Biochemist: The target is a BD-FAE-like domain-containing protein from an Actinomycetes bacterium.

Target sequence: MDVEDRSVFELPYEKPDKTIAFGKSEDQVIDFYLPADLKKPLIVLIHGGYWRPEYDRKHLAPLARALANIGWPVALIEYRRIIGNPDAMMSDVISAIEEVSNSYSNLILIGHSAGGHLALVAAHKVNASAIIALAPLTNLLVAEKLDLDEGAVSDFLGAPAALRSDLDPTRLPVLTIPTTLIHGTLDLRVPINFSREYVAQKAGANVHFLEFEHLGHFELIDPRSEIFAEISRVLTSLS

Starting minibinder: MSLVDRLIRLKTALGAAAAEPDRPSPGKREITYSPEASALSRALHDAIVEEREASPDTIERTLAIIRR

Predicted structure:
């Protein structure tokens, strides 16, 4: 009997070095994890949770701290999760990225799951240097049809996915910046076919795909997993 | 099974079968797709979005890759 490895959620919380607000909501904040030397590009880290209100950024704090410990400044962003109002969620992601653009000219977006979806969409609206998308929801039409996470796409959009091509990565133009997708074949939350099909559709563009046998959804954000070394390798190749 | 469901299954199977892995270490694969596989994936995507049949040529070529 296969069991999803969720042990990343048992890691101690890692307190940020500072937190700023970019709006009036308690969800319009950015947590910073800062190395001693700020020469490397800023990582903008975007959390998932199927866009649901109950899941916030804090489960990415261990990954953010681990990246800072190897020399990468990190902005772990938050966004409002208002059921049926995807534009507020996307606007907050864009605003958080623009806030840090005032101080950092070289940004790399890293998004996990629904946060990978948000990163891939936001990259069309912001000036990022590259993207690493971890198990991203690349296709809202298919995710809706498969009823992933018990209607998560319908709850997110408040409308049929067919009407929101502007929020659906597979229906958006090809991105010209380096875009790396990473996915495990045992992912029980976002089938690996989402990444396989996105990469196939975008072949010939600056899109790269790393597939890992025997890994699931949450190992991708666990700094103790082999994926952390791969994220580090990809980041180094981008700098 | 609806038309859209069948096309989704076909596109899923294409994505799995058409992958051209490079295996630099055990359990890790760098994946690419040929121009033909990419064109077929795009054609299936368009058919799904438009809720219509894919062309017979698209279906036959996709199945040929899946069956190899």
């Amino acid at each position: 009997m296969d069991v999803e490895d969720r042990s990343v959620f048992e890691l101690p919380y890692e307190k940020p070095d500072k937190t700023i607000a970019f709006g009036k909501s308690e969800d319009q904040v950015i947590d910073f994890y800062l190395p001693a030397d700020l020469k490397k590009p800023l990582i903008v880290l975007i959390h998932g949770g199927y866009w649901r209100p109950e899941y916030d950024r804090k489960h990415l704090a261990p990954l953010a701290r681990a990246l800072a410990n190897i020399g990468w400044p990190v902005a772990l962003i938050e966004y409002r999760r208002i059921i049926g109002n995807p534009d507020a969620m996307m606007s907050d992601v864009i605003s958080a990225i623009e806030e840090v653009s005032n101080s950092y000219s070289n940004l790399i977006l890293i998004g996990h799951s629904a946060g990978g979806h948000l990163a891939l969409v936001a990259a069309h609206k912001v000036n990022a240097s590259a993207i690493i998308a971890l198990a991203p929801l690349t296709n809202l039409l298919v995710a809706e049809k498969l009823d992933l996470d018990e209607g998560a796409v319908s709850d997110f959009l408040g409308a049929p996915a067919a009407l929101r091509s502007d929020l659906d990565p597979t229906r958006l133009p090809v991105l010209t910046i380096p875009t790396t997708l990473i996915h495990g074949t045992l992912d029980l939350r976002v089938p690996i076919n989402f990444s396989r099909e996105y990469v196939a559709q975008k072949a010939g563009a600056n899109v790269h795909f790393l597939e890992f046998e025997h890994l699931g959804h949450f190992e991708l954000i666990d700094p103790r997993s082999e994926i952390f070394a791969e994220i580090s390798r990809v980041l180094t190749s981008l700098s | 099974m609806s038309l859209v469901d069948r096309l989704i299954r076909l596109k899923t199977a294409l994505g799995a079968a058409a992958a051209e892995p490079d295996r630099p270490s055990p359990g890790k694969r760098e994946i690419t797709y040929s121009p033909e596989a990419s064109a077929l994936s795009r054609a299936l995507h368009d058919a799904i979005v438009e809720e219509r049949e894919a062309s017979p040529d698209t279906i036959e070529r996709t199945l040929a890759i899946i069956r190899r």

Structural biologist: The structures and binding effects discussed here may be plausible, but all are computed rather than measured.

Biochemist: What happens when the binder takes the swaps T12->R and E30->M?

Structural biologist: This mutant is a poorer predicted binder, so the starting design stays. Originally, T12 in the binder's first helix touches target N193 and hydrogen bonds to E197, while E30 in its second strand lies against target L210 and forms a salt bridge with R233. The mutant cannot be placed reliably on the target. Arginine may crowd a site suited to threonine, and methionine cannot form the salt bridge, but either swap could be responsible.

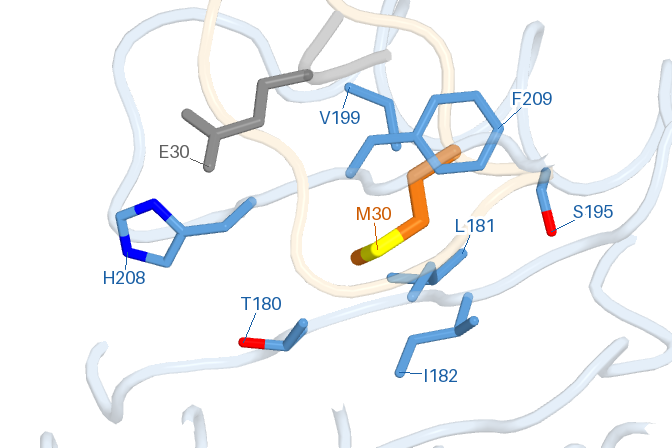
Binder swap E30->M, overlaid on the earlier pose near target H208 and F209, with the old side chain gray, the new one orange and target residues blue. Each close-up shows one of several predicted models, with close polar atoms joined by dashes; the text follows the consensus of the predictions, so the two can differ.

Biochemist: How about K28->Y with I31->V, both in the second strand?

Structural biologist: A predicted gain, and this becomes the best design so far. Binder K28 touches target F212 and pairs with E230, but sits near the like charge of R233. Tyrosine keeps the F212 contact, hydrogen bonds to E230 and also reaches L210. Binder V31, like isoleucine, shares a backbone hydrogen bond with target F209 and touches F209 and E211. Elsewhere, binder Y33 loses a hydrogen bond to the backbone of target R196. More nonpolar contact and less repulsion at 28 could explain the gain, though neither swap is isolated.

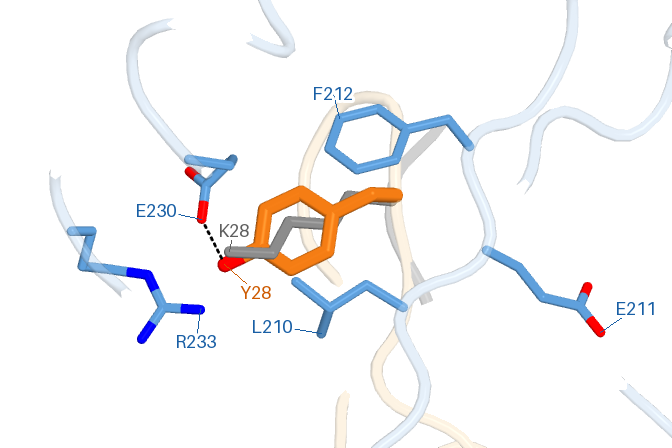
Binder swap K28->Y beside target L210, F212, E230 and R233.

Biochemist: Building on that, what do Y28->H and S38->M do?

Structural biologist: They cause a large predicted loss and are dropped. No dependable binding arrangement emerges. Histidine offers less surface than tyrosine to target L210 and F212. In the binder's second helix, S38 hydrogen bonds to the backbone of target A200, which methionine's bulkier side chain cannot do. Either change might matter.

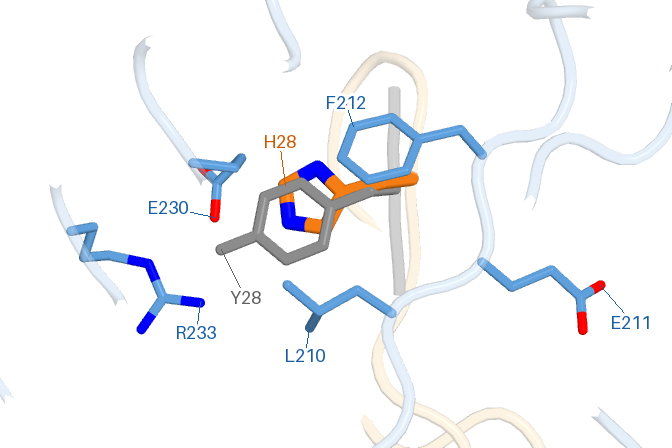
Binder swap Y28->H with target L210, F212 and E230.

Biochemist: And R42->H alone, in the second helix?

Structural biologist: It is a poorer predicted binder, so arginine stays. Binder R42 rests against target Q201; histidine keeps that contact and adds a hydrogen bond to the same residue's backbone. The contacts don't explain the loss.

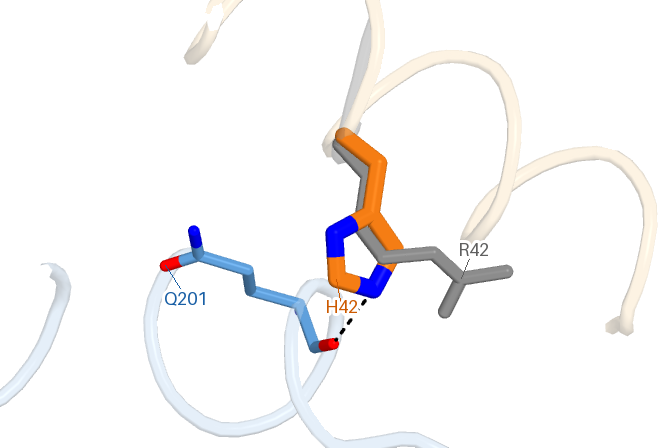
Binder swap R42->H next to target Q201.

Biochemist: What comes of Y28->R together with H45->N?

Structural biologist: A much poorer predicted binder, whose position on the target is uncertain. Neither swap is kept. Arginine removes the ring lying against target L210 and F212 and may restore repulsion with R233. Binder H45, in the second helix, touches target T170 and Q201, and the smaller asparagine may fill that space less well.

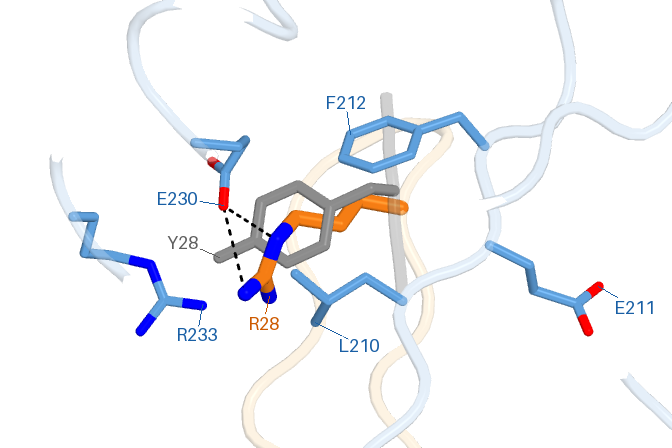
Binder swap Y28->R among target L210, F212, E230 and R233.

Biochemist: Suppose the swaps are E30->F and H45->Y.

Structural biologist: The predicted loss is large, and the best design so far stands. In that design, binder E30 touches target L210, and binder H45 meets target T170 and Q201. The mutant has no trustworthy placement, so crowding by the larger rings is only a guess.

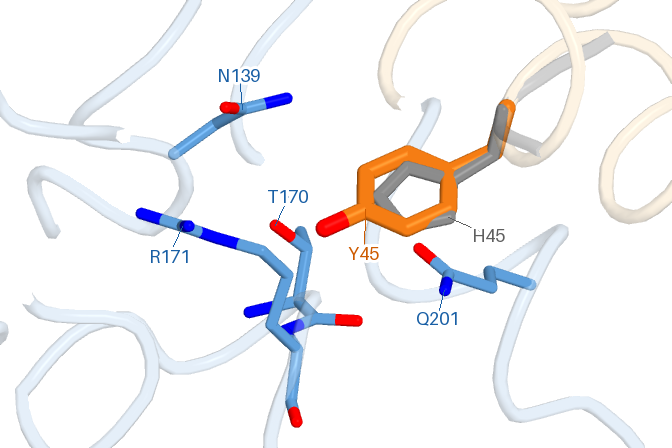
Binder swap H45->Y, overlaid on the earlier pose near target T170, R171 and Q201.

Biochemist: What does E30->F do by itself?

Structural biologist: It gives a predicted loss, so glutamate stays. Phenylalanine touches target L210 just as glutamate does. Elsewhere, target K145 gains a salt bridge with binder D5 and loses contact with binder V4, which offers no clear explanation. Still, this mutant holds a defined position and loses less than the previous pair, suggesting that H45->Y adds damage there.

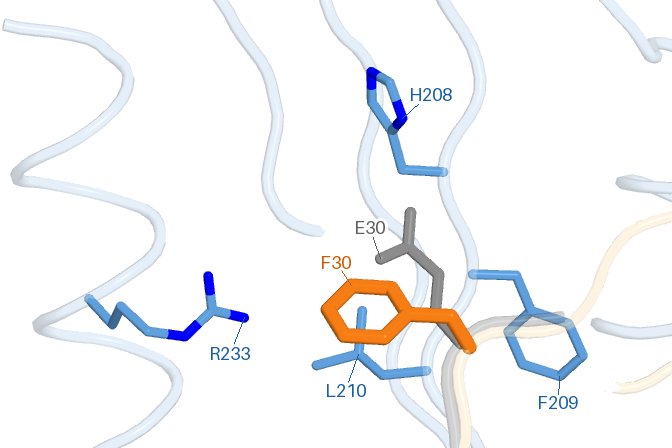
Binder swap E30->F near target H208, L210 and R233.

Biochemist: How does the mutant with P24->R and S41->A fare?

Structural biologist: It is a much better predicted binder, and both swaps carry forward. Binder position 24, in the first strand, has no consistent target contact as proline or arginine. Position 41, in the second helix, rests on target A200 as serine or alanine. Elsewhere, binder D5 gains a salt bridge with target K145, and binder K11 trades its salt bridge with target E197 for a hydrogen bond to Q201. Alanine favors helices and may suit the methyl group of A200, but the credit belongs to the pair.

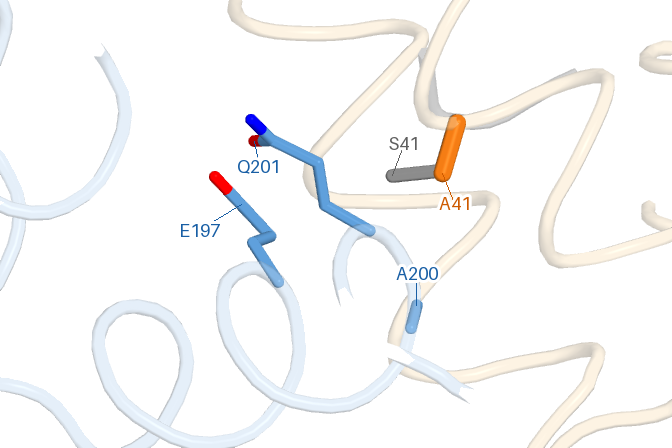
Binder swap S41->A facing target E197, A200 and Q201.

Biochemist: What about exchanging the acids, D5->E and E30->D?

Structural biologist: That brings a large predicted loss, and both are discarded. Binder D5, in the first helix, pairs with target K145, and binder E30 lies against target L210; the mutant's contacts cannot be assigned. Both charges are preserved, so side-chain length or backbone preference probably matters at one or both sites.

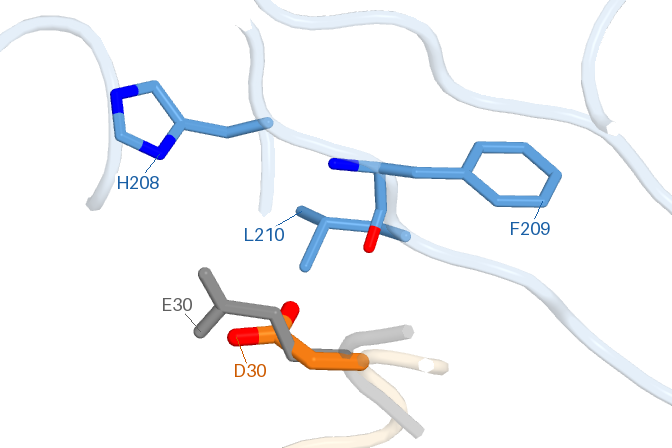
Binder swap E30->D beside target H208, F209 and L210.

Biochemist: And two arginines, K11->R and Y28->R?

Structural biologist: The result is a poorer predicted binder, so neither stays. In the first helix, binder R11 still touches target E197 and forms a salt bridge with it, in place of lysine's hydrogen bond to Q201. Binder R28 makes no lasting contact, giving up target L210, F212 and E230. Nearby, binder G27 loses its backbone bond to target E213, and binder R29 no longer lies against target E211 or near R196. Binder R24 gains hydrogen bonds to the backbone of target G204, A205 and V207. Loosening around position 28 may outweigh those additions, though the swaps aren't separated.

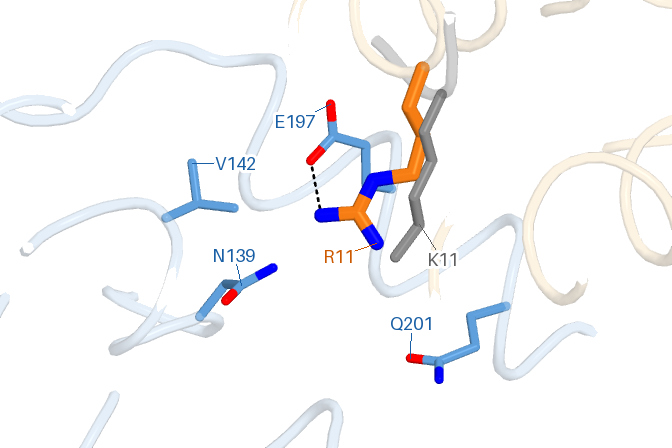
Binder swap K11->R with target E197 and Q201.

Biochemist: What is the effect of Y28->E plus Y33->E?

Structural biologist: A large predicted loss, so both tyrosines remain. Binder Y28 covers target L210 and F212, while binder Y33, in a loop, covers target V199 and A200. The mutant finds no convincing fit. Glutamates probably suit these nonpolar patches poorly, and the one at 28 could also repel target E230.

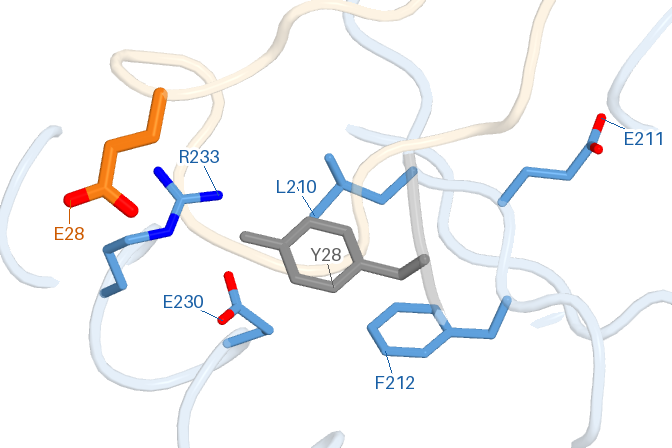
Binder swap Y28->E, overlaid on the earlier pose near target L210, F212 and E230.

Biochemist: How does I8->T turn out, in the first helix?

Structural biologist: This mutant is a far poorer predicted binder and is set aside. Binder I8 nestles against target V142 and K145, whereas with threonine the complex is no longer well defined. A shorter, more polar side chain likely fails to cover the valine and the hydrocarbon stretch of the lysine.

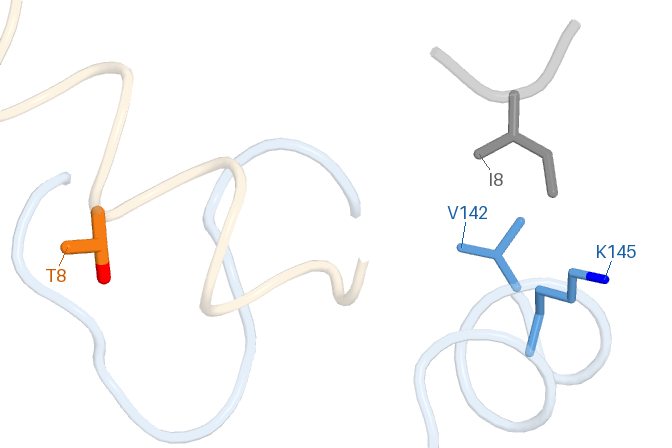
Binder swap I8->T, overlaid on the earlier pose beside target V142 and K145.

Biochemist: What follows from K11->Q with S38->V?

Structural biologist: Together they produce a large predicted loss, leaving the best design so far unchanged. Binder K11 touches target E197 and hydrogen bonds to Q201, and binder S38 bonds to the backbone of target A200. Where the mutant sits is unclear. Valine lacks serine's hydroxyl and adds a branch, while glutamine removes a charge; their effects can't be told apart.

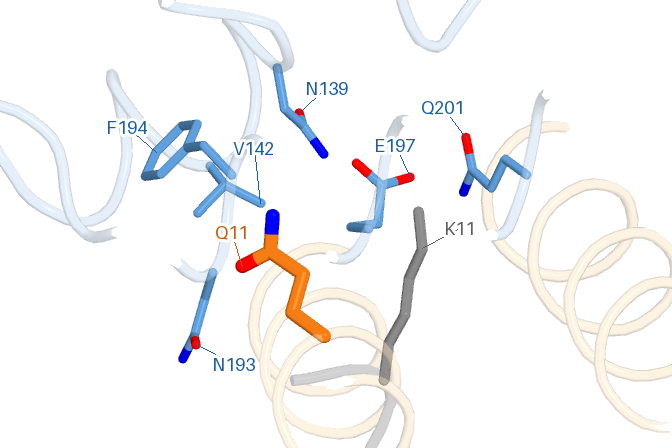
Binder swap K11->Q near target N193, E197 and Q201.

Biochemist: And V31->E alone?

Structural biologist: It makes a much poorer predicted binder, so valine stays. Binder V31 pairs its backbone with target F209 and lies against F209 and E211. No reliable arrangement is found with glutamate, which would plausibly put a partly buried negative charge beside an aromatic ring and another acid.

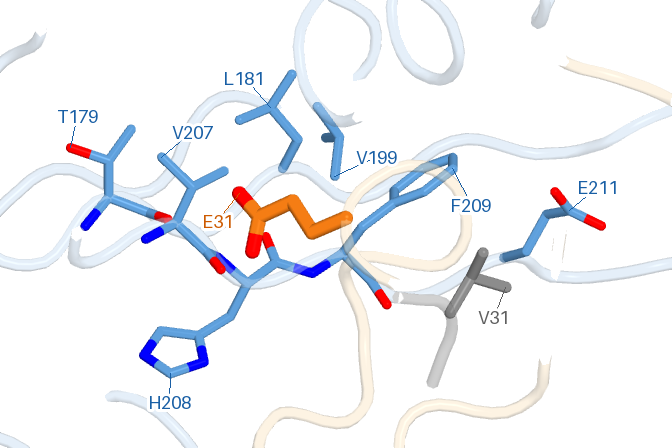
Binder swap V31->E, overlaid on the earlier pose near target F209 and E211.

Biochemist: What does K11->M give?

Structural biologist: A predicted gain, making it the best design so far. Binder M11 keeps the contact with target E197 but gives up the hydrogen bond to Q201. Binder H45 now hydrogen bonds to the side chain of target T170 instead of its backbone, and binder V49 gains contact with target L141. Perhaps a long, flexible chain is enough at 11, and methionine avoids the cost of stripping water from a charge.

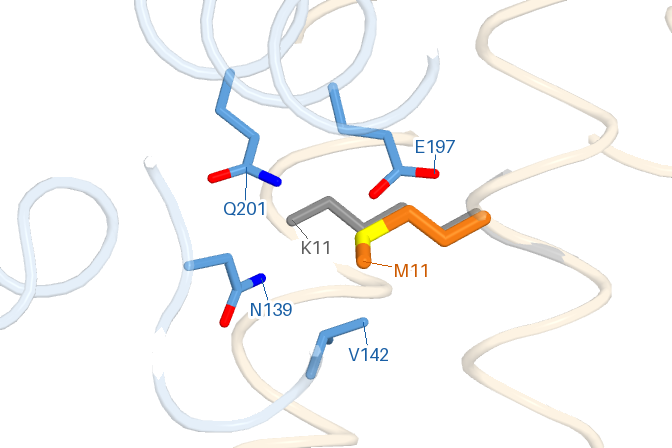
Binder swap K11->M among target V142, E197 and Q201.

Biochemist: From there, what about M11->H and H45->L?

Structural biologist: The predicted loss is large, and neither is kept. Beforehand, binder M11 touches target E197, while binder H45 hydrogen bonds to target T170 and touches T170, R171 and Q201. The mutant's placement is unresolved. Leucine cannot make that hydrogen bond, and histidine is less flexible than methionine, so either could contribute.

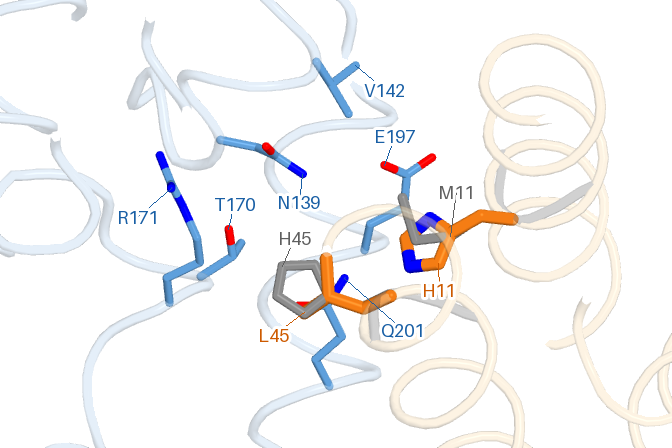
Binder swaps H45->L and M11->H, overlaid on the earlier pose near target T170, R171, E197 and Q201.

Biochemist: Which design comes out best overall?

Structural biologist: The one carrying K11->M, P24->R, K28->Y, I31->V and S41->A. It is a much better predicted binder than the start, with a confidently modelled interface.

Final sequence: MSLVDRLIRLMTALGAAAAEPDRRSPGYREVTYSPEASALARALHDAIVEEREASPDTIERTLAIIRR

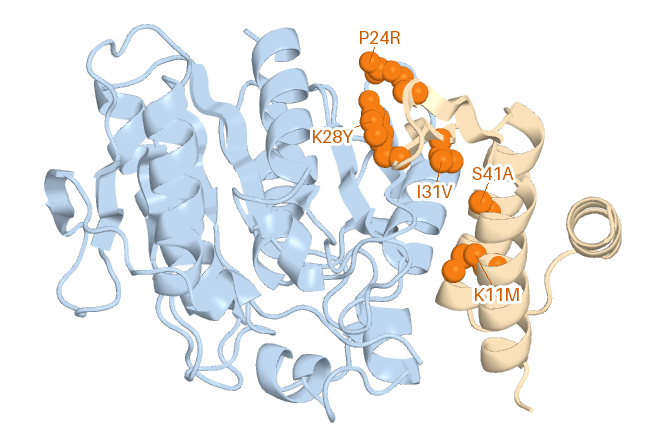
The whole final complex, with the target pale blue, the binder pale orange and side chains that differ from the start as orange spheres.

Biochemist: So what does this target want from a binder?

Structural biologist: The predictions favor a strand running alongside the target's own, with binder G27, R29 and V31 making backbone bonds to target E213, E211 and F209. They favor tyrosine at binder position 28, over target L210 and F212, a nonpolar side chain at 31, and glutamate over phenylalanine at 30.

In the binder's first helix, they favor hydrophobic I8 against target V142 and K145, and methionine at 11 against target E197, with binder D5 retained opposite target K145. Around target A200, the best design places aromatic Y33, hydrogen-bonding S38 and small A41, whose gain is shared with R24. Further along its second helix, it keeps R42 against target Q201 and H45 bonded to target T170.

The clearest things to avoid, judging from single swaps, are a small polar residue at binder position 8, an acid at 31, phenylalanine at 30 and histidine at 42. Replacing Y28, S38 or H45 also consistently accompanies predicted losses, although that evidence comes from paired swaps.